# Shaping a minibinder for a DUF2288 protein

The target is a DUF2288 domain-containing protein from Geobacteraceae.

Target sequence: MSAIKEELATKIDSTDWLSLRAHLERGGVIIVDPMLDLAEVGAAVANDEVKTVERWLLSGLLSKPSAEQIQAWDAESGKSFLCLIVSPYVLAQEERPVKG

Starting binder: SSEFENHFKRVMKMFKEFRKKAVKYLKKAKKKGKRPSKKELKAFGEKKAEKYRKKYDIEDEEFAEFLYEHLKKILDELN

Modelled complex:
Amino acid sequence: MSAIKEELATKIDSTDWLSLRAHLERGGVIIVDPMLDLAEVGAAVANDEVKTVERWLLSGLLSKPSAEQIQAWDAESGKSFLCLIVSPYVLAQEERPVKG
Amino acid sequence: SSEFENHFKRVMKMFKEFRKKAVKYLKKAKKKGKRPSKKELKAFGEKKAEKYRKKYDIEDEEFAEFLYEHLKKILDELN
Repeated sequence: MSAIKEELATKIDSTDWLSLRAHLERGGVIIVDPMLDLAEVGAAVANDEVKTVERWLLSGLLSKPSAEQIQAWDAESGKSFLCLIVSPYVLAQEERPVKG
Repeated sequence: SSEFENHFKRVMKMFKEFRKKAVKYLKKAKKKGKRPSKKELKAFGEKKAEKYRKKYDIEDEEFAEFLYEHLKKILDELN
């Protein structure tokens, strides 16, 4: 595990959708599929690992929020994400549903 | 701007163009009462991958397969 990945893992925080939604206007939100390790993705972005990120983008494991996703998340109560800032991007990964 | 940012922008622009062409292709087929076969969908993805690899500087060996998967998602949205 790289030192950068370990450092980034300590900076992952939970954020509600409404707070994350406010960042969409800057276009810096990247959605990370639940099957990926968020810290690993952050490290790849920080280290300019272009081929690795290309594969994730092409496969849809990294994406920009779609209008359909935004609409669905706007309708969900208590929607939250694990978030990691790798400036200027906010990497956001859906958390498991809140029981309730 | 980093090399990641430049490449990210190219890939996003590629997907925007691909979606535009895919929607047009799928809607034309629907008007004719046809659902494209798996083989036809793959051929569309392969043709676009060949064109877009050069246009958008995309090197991934599985690019055509990823476009096919995206095309299937677009087809589901249109149904």

All structures and outcomes here are computed rather than measured, with each change judged from its predicted interface.

## Helix 1 and the surrounding contacts

Problem: Binder F4, in helix 1, rests on target V45, V53 and Y89, while binder H70, in helix 3, hydrogen-bonds to the target's L58 backbone. Would F4Y+H70W be a stronger or weaker predicted binder?

Solution: Far weaker, the prediction suggests, and the starting design stays. No reliable placement emerges. Tyrosine's hydroxyl may suit the greasy patch poorly, but the bulky tryptophan could also be responsible.

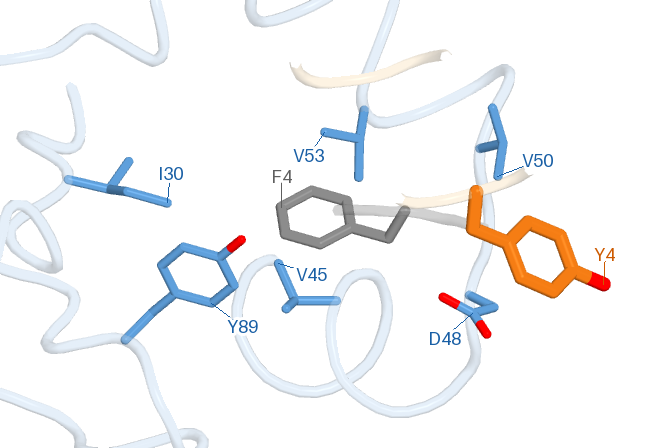
F4Y, overlaid on the earlier pose near target V45, V53 and Y89, with the old side chain gray, the new orange and the target's residues blue. The close-ups each come from a single predicted structure, whose polar contacts are dashed; the text counts only contacts that most of the models share.

Problem: Binder V11 touches target L57, and binder loop residue E59 forms a salt bridge with target K51 and a backbone hydrogen bond with target E54. With V11A+E59L, is modelled binding tightened or loosened?

Solution: Greatly loosened, by the look of the prediction, so neither change is kept. The docking is uncertain, though a smaller nonpolar side chain and a lost charge pair could both contribute.

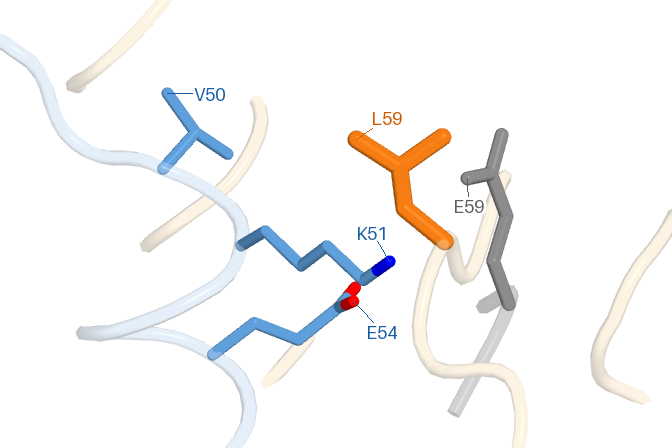
E59L beside target V50, K51 and E54.

Problem: Binder M12 lies against target K64, while binder D60 touches target L58 and pairs with target R55. Would M12G+D60R be expected to outcompete the best design so far?

Solution: No, it is predicted to lose badly and is dropped. Its position on the target is unresolved. Arginine may repel target R55, and glycine may destabilize helix 1.

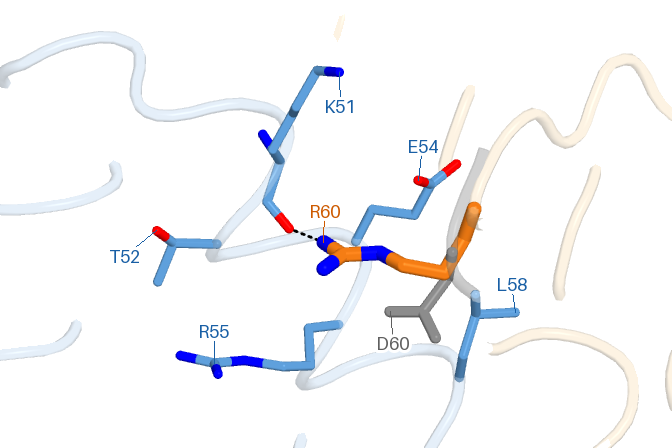
D60R near target E54, R55 and L58.

Problem: Binder V11, F15 and E59 meet target L57, L58 and K51, respectively. Would V11A+F15I+E59Q be predicted to bind less well than the best design so far?

Solution: No, about as well in the prediction, and it is not adopted. Binder A11 only grazes target L57 and binder Q59 has no lasting contact, but binder I15 reaches target L57 and L58, perhaps compensating. V11A is therefore tolerable in some company.

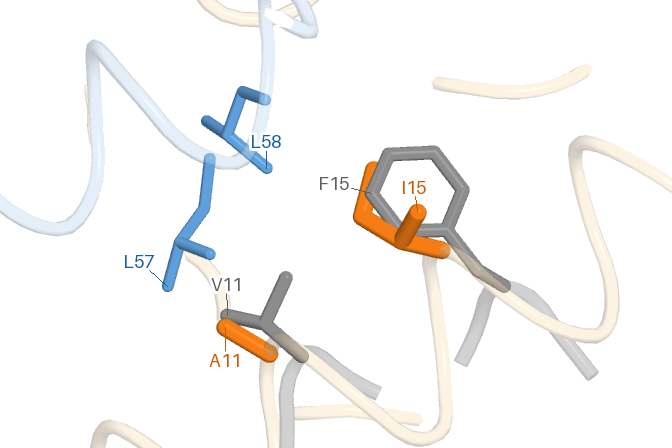
F15I+V11A against target L57 and L58.

Problem: Binder E3, early in helix 1, only brushes target D48 and V50. In which direction does E3Y push predicted binding?

Solution: Nowhere; computed binding stays about level, and E3 remains. The tyrosine settles against target V50, while binder F4 loses its backbone hydrogen bond to target D48, so gain and loss may cancel.

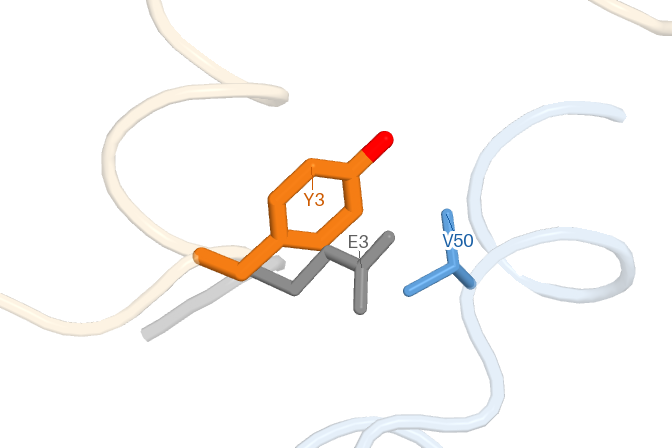
E3Y next to target V50.

Problem: Binder H70 hydrogen-bonds to the backbone of target L58. Evaluate H70N: is the predicted binder better, worse or equivalent?

Solution: Equivalent, as modelled, and the change is left behind. Asparagine makes no persistent contact with the target, suggesting that this hydrogen bond contributes little.

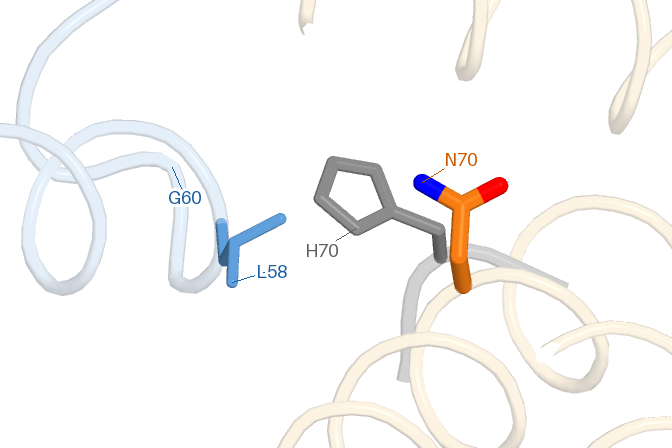
H70N near target L58 and G60.

Problem: Binder F4 covers target V45, V53 and Y89. In the binder's loop, I58 skims target E54 and L58, and E59 pairs with target K51. Would F4M+I58R+E59Q be a stronger or weaker candidate in the model?

Solution: A much weaker predicted binder, which is discarded. It cannot be docked with confidence. E59Q appears in an earlier neutral round, so suspicion leans toward the lost aromatic ring or the new arginine, though neither is tested alone.

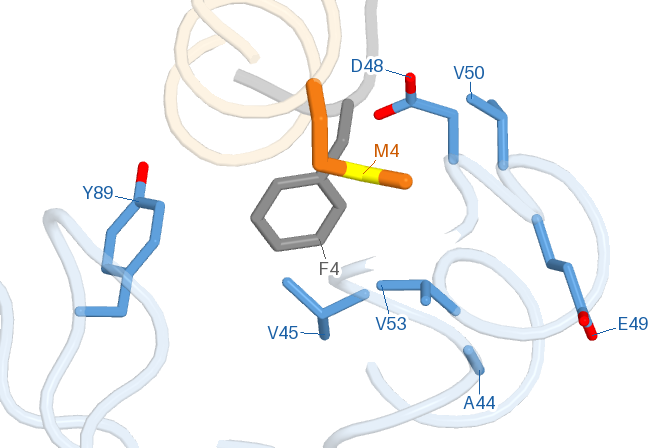
F4M among target V45, V50, V53 and Y89.

Problem: Binder E3 makes only glancing contact with target D48 and V50. With E3T, is computed binding tightened or loosened?

Solution: Seemingly neither, so the prediction leaves E3 in place. Threonine touches target D48 and hydrogen-bonds to it, but a bond at the rim may gain little over bonding to water.

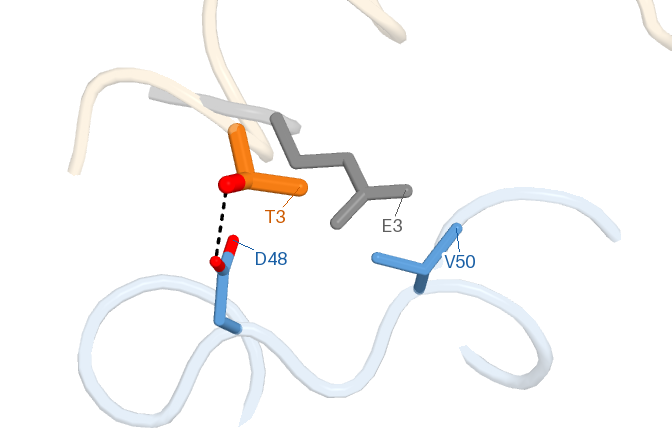
E3T beside target D48 and V50.

Problem: Binder K16, in helix 1, has no regular partner on the target. Would K16D be expected to outcompete the best design so far?

Solution: Yes, the prediction says it would, and K16D is carried forward. The aspartate forms a salt bridge with target K64, although binder E59 loses its backbone hydrogen bond to target E54. Replacing a positive charge with a negative one near the target's lysine probably explains the gain.

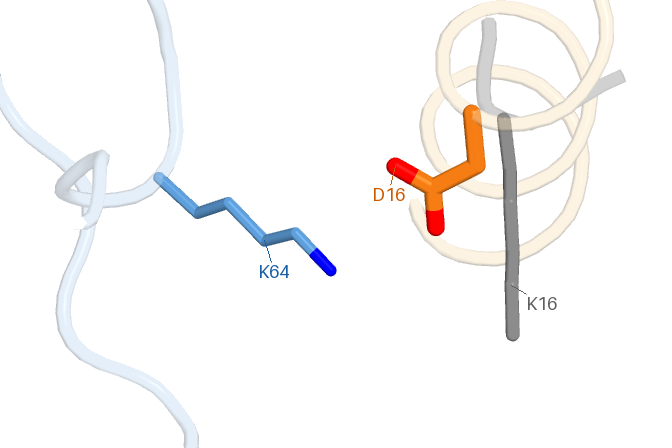
K16D and target K64.

## The aromatic contacts and the binder's loop

Problem: Binder I58 and helix 3 residue F63 both lean on target L58, while binder E62 grazes target R55. Would I58L+E62Q+F63H be predicted to bind less well than the best design so far?

Solution: Yes, far less well in the model, and the changes are dropped. No dependable arrangement appears. The more polar histidine may cover the target's leucine poorly, but this round cannot separate the changes.

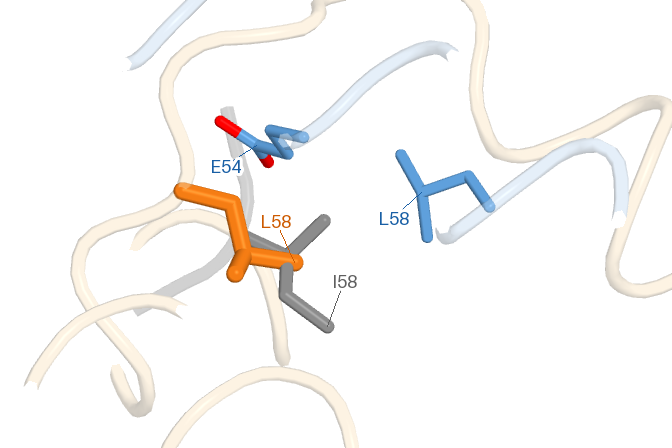
Binder change I58L near target E54 and L58.

Problem: Binder F4 now nestles among target I30, V45, V53 and Y89. In which direction does F4L push modelled binding?

Solution: Predicted binding stays put, and F4 is retained. Leucine meets target V45, V50 and V53 without reaching target I30 or Y89. A branched nonpolar side chain apparently serves about as well as the ring.

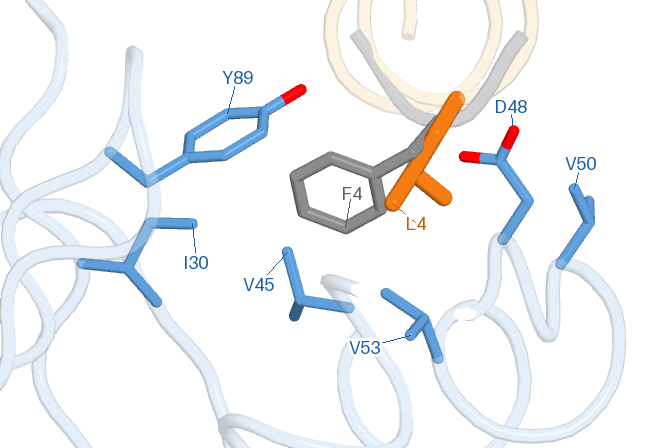
F4L among target I30, V45, V50, V53 and Y89.

Problem: Binder E5 lies on target Y89, binder F8 contacts target I30, L57 and Y89, and binder G45, in helix 2, has no stable target contact. Evaluate E5G+F8Y+G45A: is the predicted binder better, worse or equivalent?

Solution: Better, as computed, and all three changes are kept. Binder Y8 preserves the ring's partners, binder G5 hardly reaches target Y89, and binder A45 stays off the interface. Backbone hydrogen bonds form from binder E3 to target D48 and from binder E59 to target E54. The binder may sit more comfortably, or alanine may steady helix 2, but no single change can claim the credit.

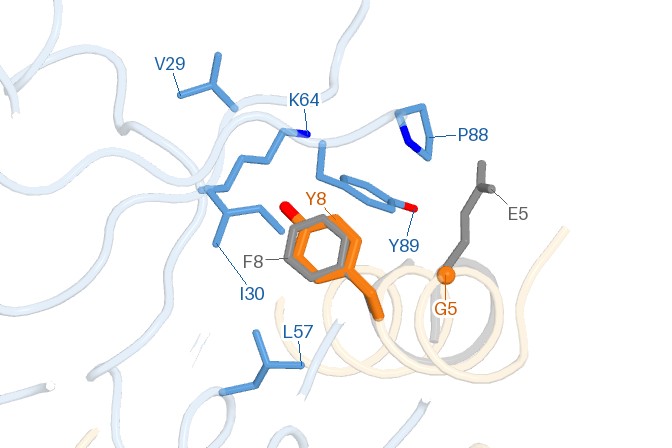
F8Y+E5G near target I30, L57 and Y89.

Problem: Binder E59 pairs with target K51, and binder F63 covers target L58. Would E59K+F63E be a stronger or weaker predicted binder?

Solution: Weaker, it seems from the model, so the pair is set aside. Binder K59 finds no consistent partner. Binder E63 still touches target L58 but lies close to target E54, where like charges probably repel.

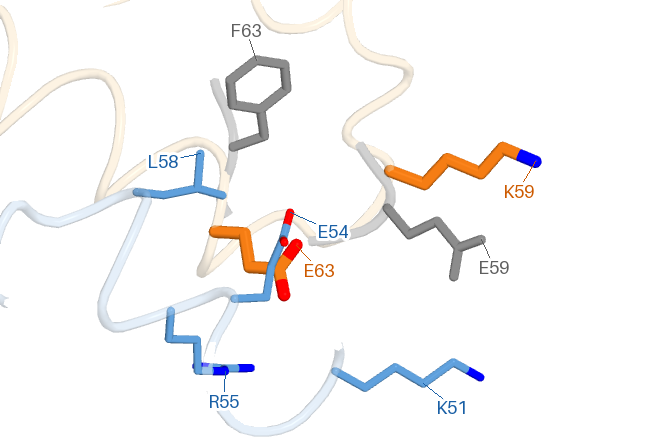
F63E+E59K with target K51, E54, R55 and L58.

Problem: Binder G5 scarcely meets target Y89, while binder E59 engages target K51 and E54. With G5W+E59D, is predicted binding tightened or loosened?

Solution: Sharply loosened, going by the model, and neither change stays. Tryptophan rests on target Y89 and aspartate keeps the salt bridge to target K51. However, binder E3 and D60 lose their backbone hydrogen bonds to target D48 and E54, respectively. The larger ring or the shorter acid may disturb the fit, though the contacts hardly explain so large a drop.

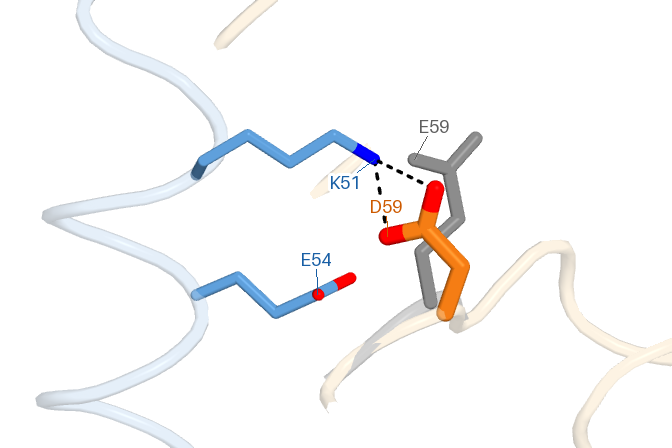
E59D beside target K51 and E54.

## Along the target helix bearing E54 and L58

Problem: Binder F15 touches target L58, binder E59 pairs with target K51, and binder F66 spans target R55, L58 and S59. Would F15L+E59K+F66L be expected to outcompete the best design so far?

Solution: No, it is predicted to lose and is not kept. Binder L15 only skims target L57 and L58, binder L66 retains just target L58, and binder K59 keeps the backbone bond to target E54 without the salt bridge. Thinner coverage of the target helix is a plausible cause.

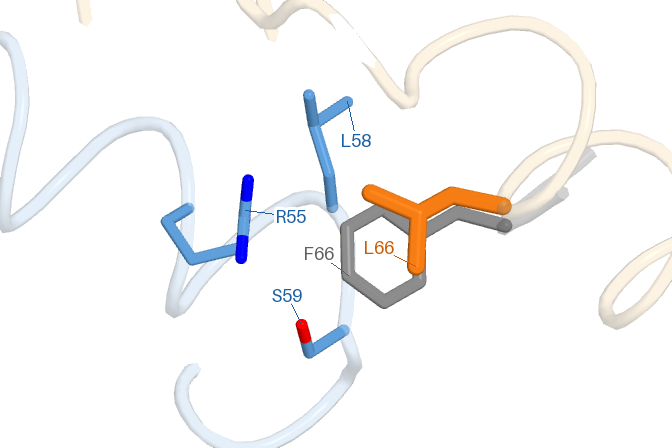
F66L facing target R55, L58 and S59.

Problem: Binder E59 bridges to target K51, and binder F63 sits against target L58. Would E59R+F63M be predicted to bind less well than the best design so far?

Solution: Yes, much less well as modelled, so it is discarded. Arginine merely brushes target E54, and methionine has no sustained contact. Losing the ring on target L58 may matter, as may the weakened loop contacts.

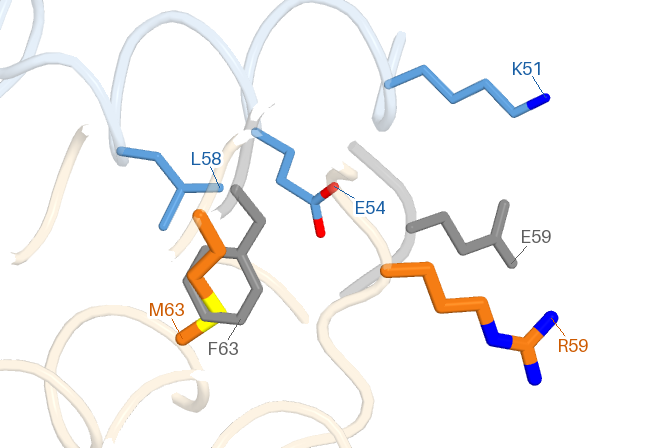
E59R+F63M near target K51, E54 and L58.

Problem: The ring of binder F63 rests on target L58. In which direction does F63K alone push computed binding?

Solution: Downward, in the prediction, and F63 stays. Lysine touches target L58, forms a salt bridge with target E54 and hydrogen-bonds to the target's K51 backbone. Meanwhile, binder E59 and D60 lose their backbone bonds to target E54. The new polar contacts apparently cannot replace the ring and the loop's original fit.

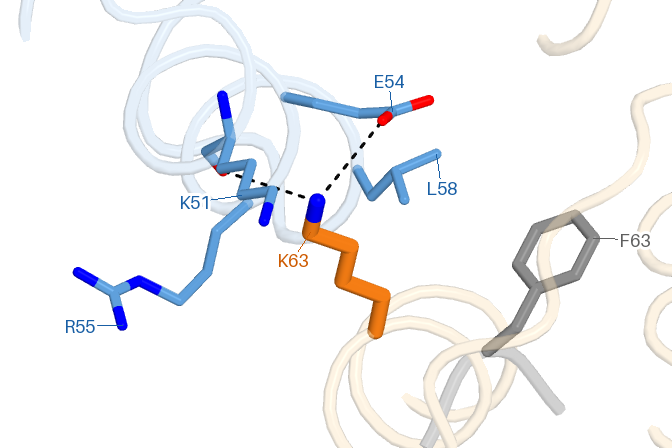
F63K near target K51, E54 and L58, with the old binder overlaid on the new pose.

Problem: Binder M14 and E62 lightly touch target L58 and R55, respectively, and binder I58 now lies against target E54. Evaluate M14A+I58D+E62R: is the predicted binder better, worse or equivalent?

Solution: Far worse, as computed, and nothing is carried forward. The complex is too uncertain to read contacts from. Aspartate near target E54 and arginine near target R55 could each introduce repulsion.

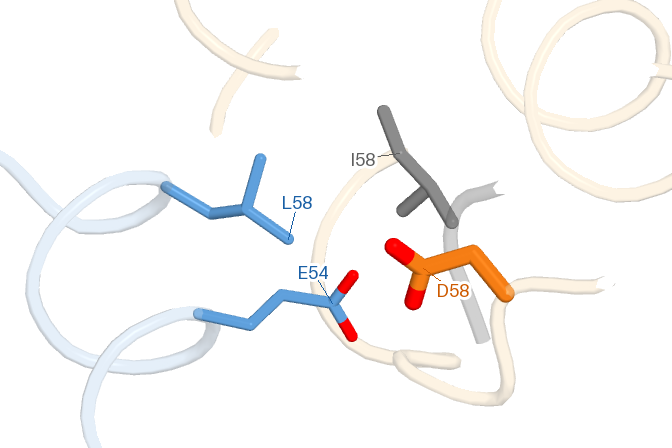
I58D near target E54 and L58, with the variant overlaid on the earlier pose.

Problem: Binder H7, in helix 1, touches target V50 and hydrogen-bonds to target E54, while binder E59 pairs with target K51. Would H7L+E59K be a stronger or weaker predicted binder?

Solution: Stronger, the model suggests, and both changes are kept. Leucine spreads across target V50, V53, E54 and L57, while lysine gives up the salt bridge but keeps the backbone bond to target E54. Since E59K also appears in losing variants, leucine's broader nonpolar contact is the likelier cause, although it is never tested alone.

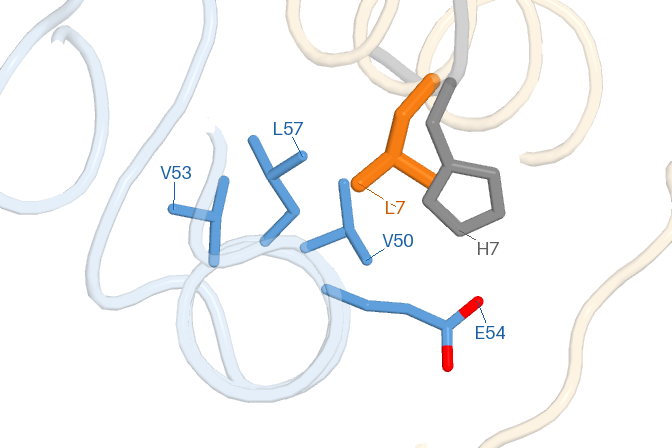
H7L against target V50, V53, E54 and L57.

## The whole interface

The best design overall carries E5G+H7L+F8Y+K16D+G45A+E59K. It is predicted to bind far better than the starting design, with a confidently modelled interface.

Final binder: SSEFGNLYKRVMKMFDEFRKKAVKYLKKAKKKGKRPSKKELKAFAEKKAEKYRKKYDIKDEEFAEFLYEHLKKILDELN

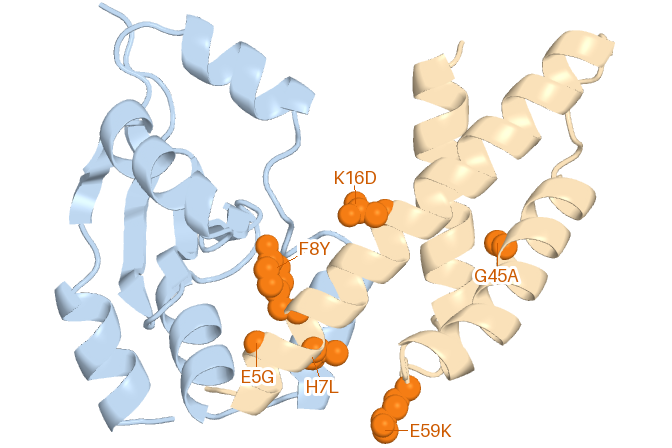
The final complex, with the target pale blue, the binder pale orange and side chains that differ from the start as orange spheres.

The predictions favor a largely nonpolar face on binder helix 1. Phenylalanine or leucine at position 4 covers target V45 and V53, leucine at 7 and valine at 11 meet target L57, and an aromatic ring at 8 reaches target I30 and Y89. Aspartate at binder position 16 is favored over lysine, although its salt bridge to target K64 is not among the final contacts.

Target L58 is the other focus, surrounded by binder F15, I58, F63 and F66. The predictions favor large nonpolar side chains here, most clearly the ring at 63. They also favor keeping binder D60 paired with target R55 and the loop's backbone close to target E54. The salt bridge to target K51 appears dispensable, and single changes at binder positions 3 and 70 make little difference.

The modelled results argue against charged side chains at binder position 63. More tentatively, because the changes come in groups, they discourage charges at binder position 58, arginine at 60 and shrinking several rings around target L58 at once.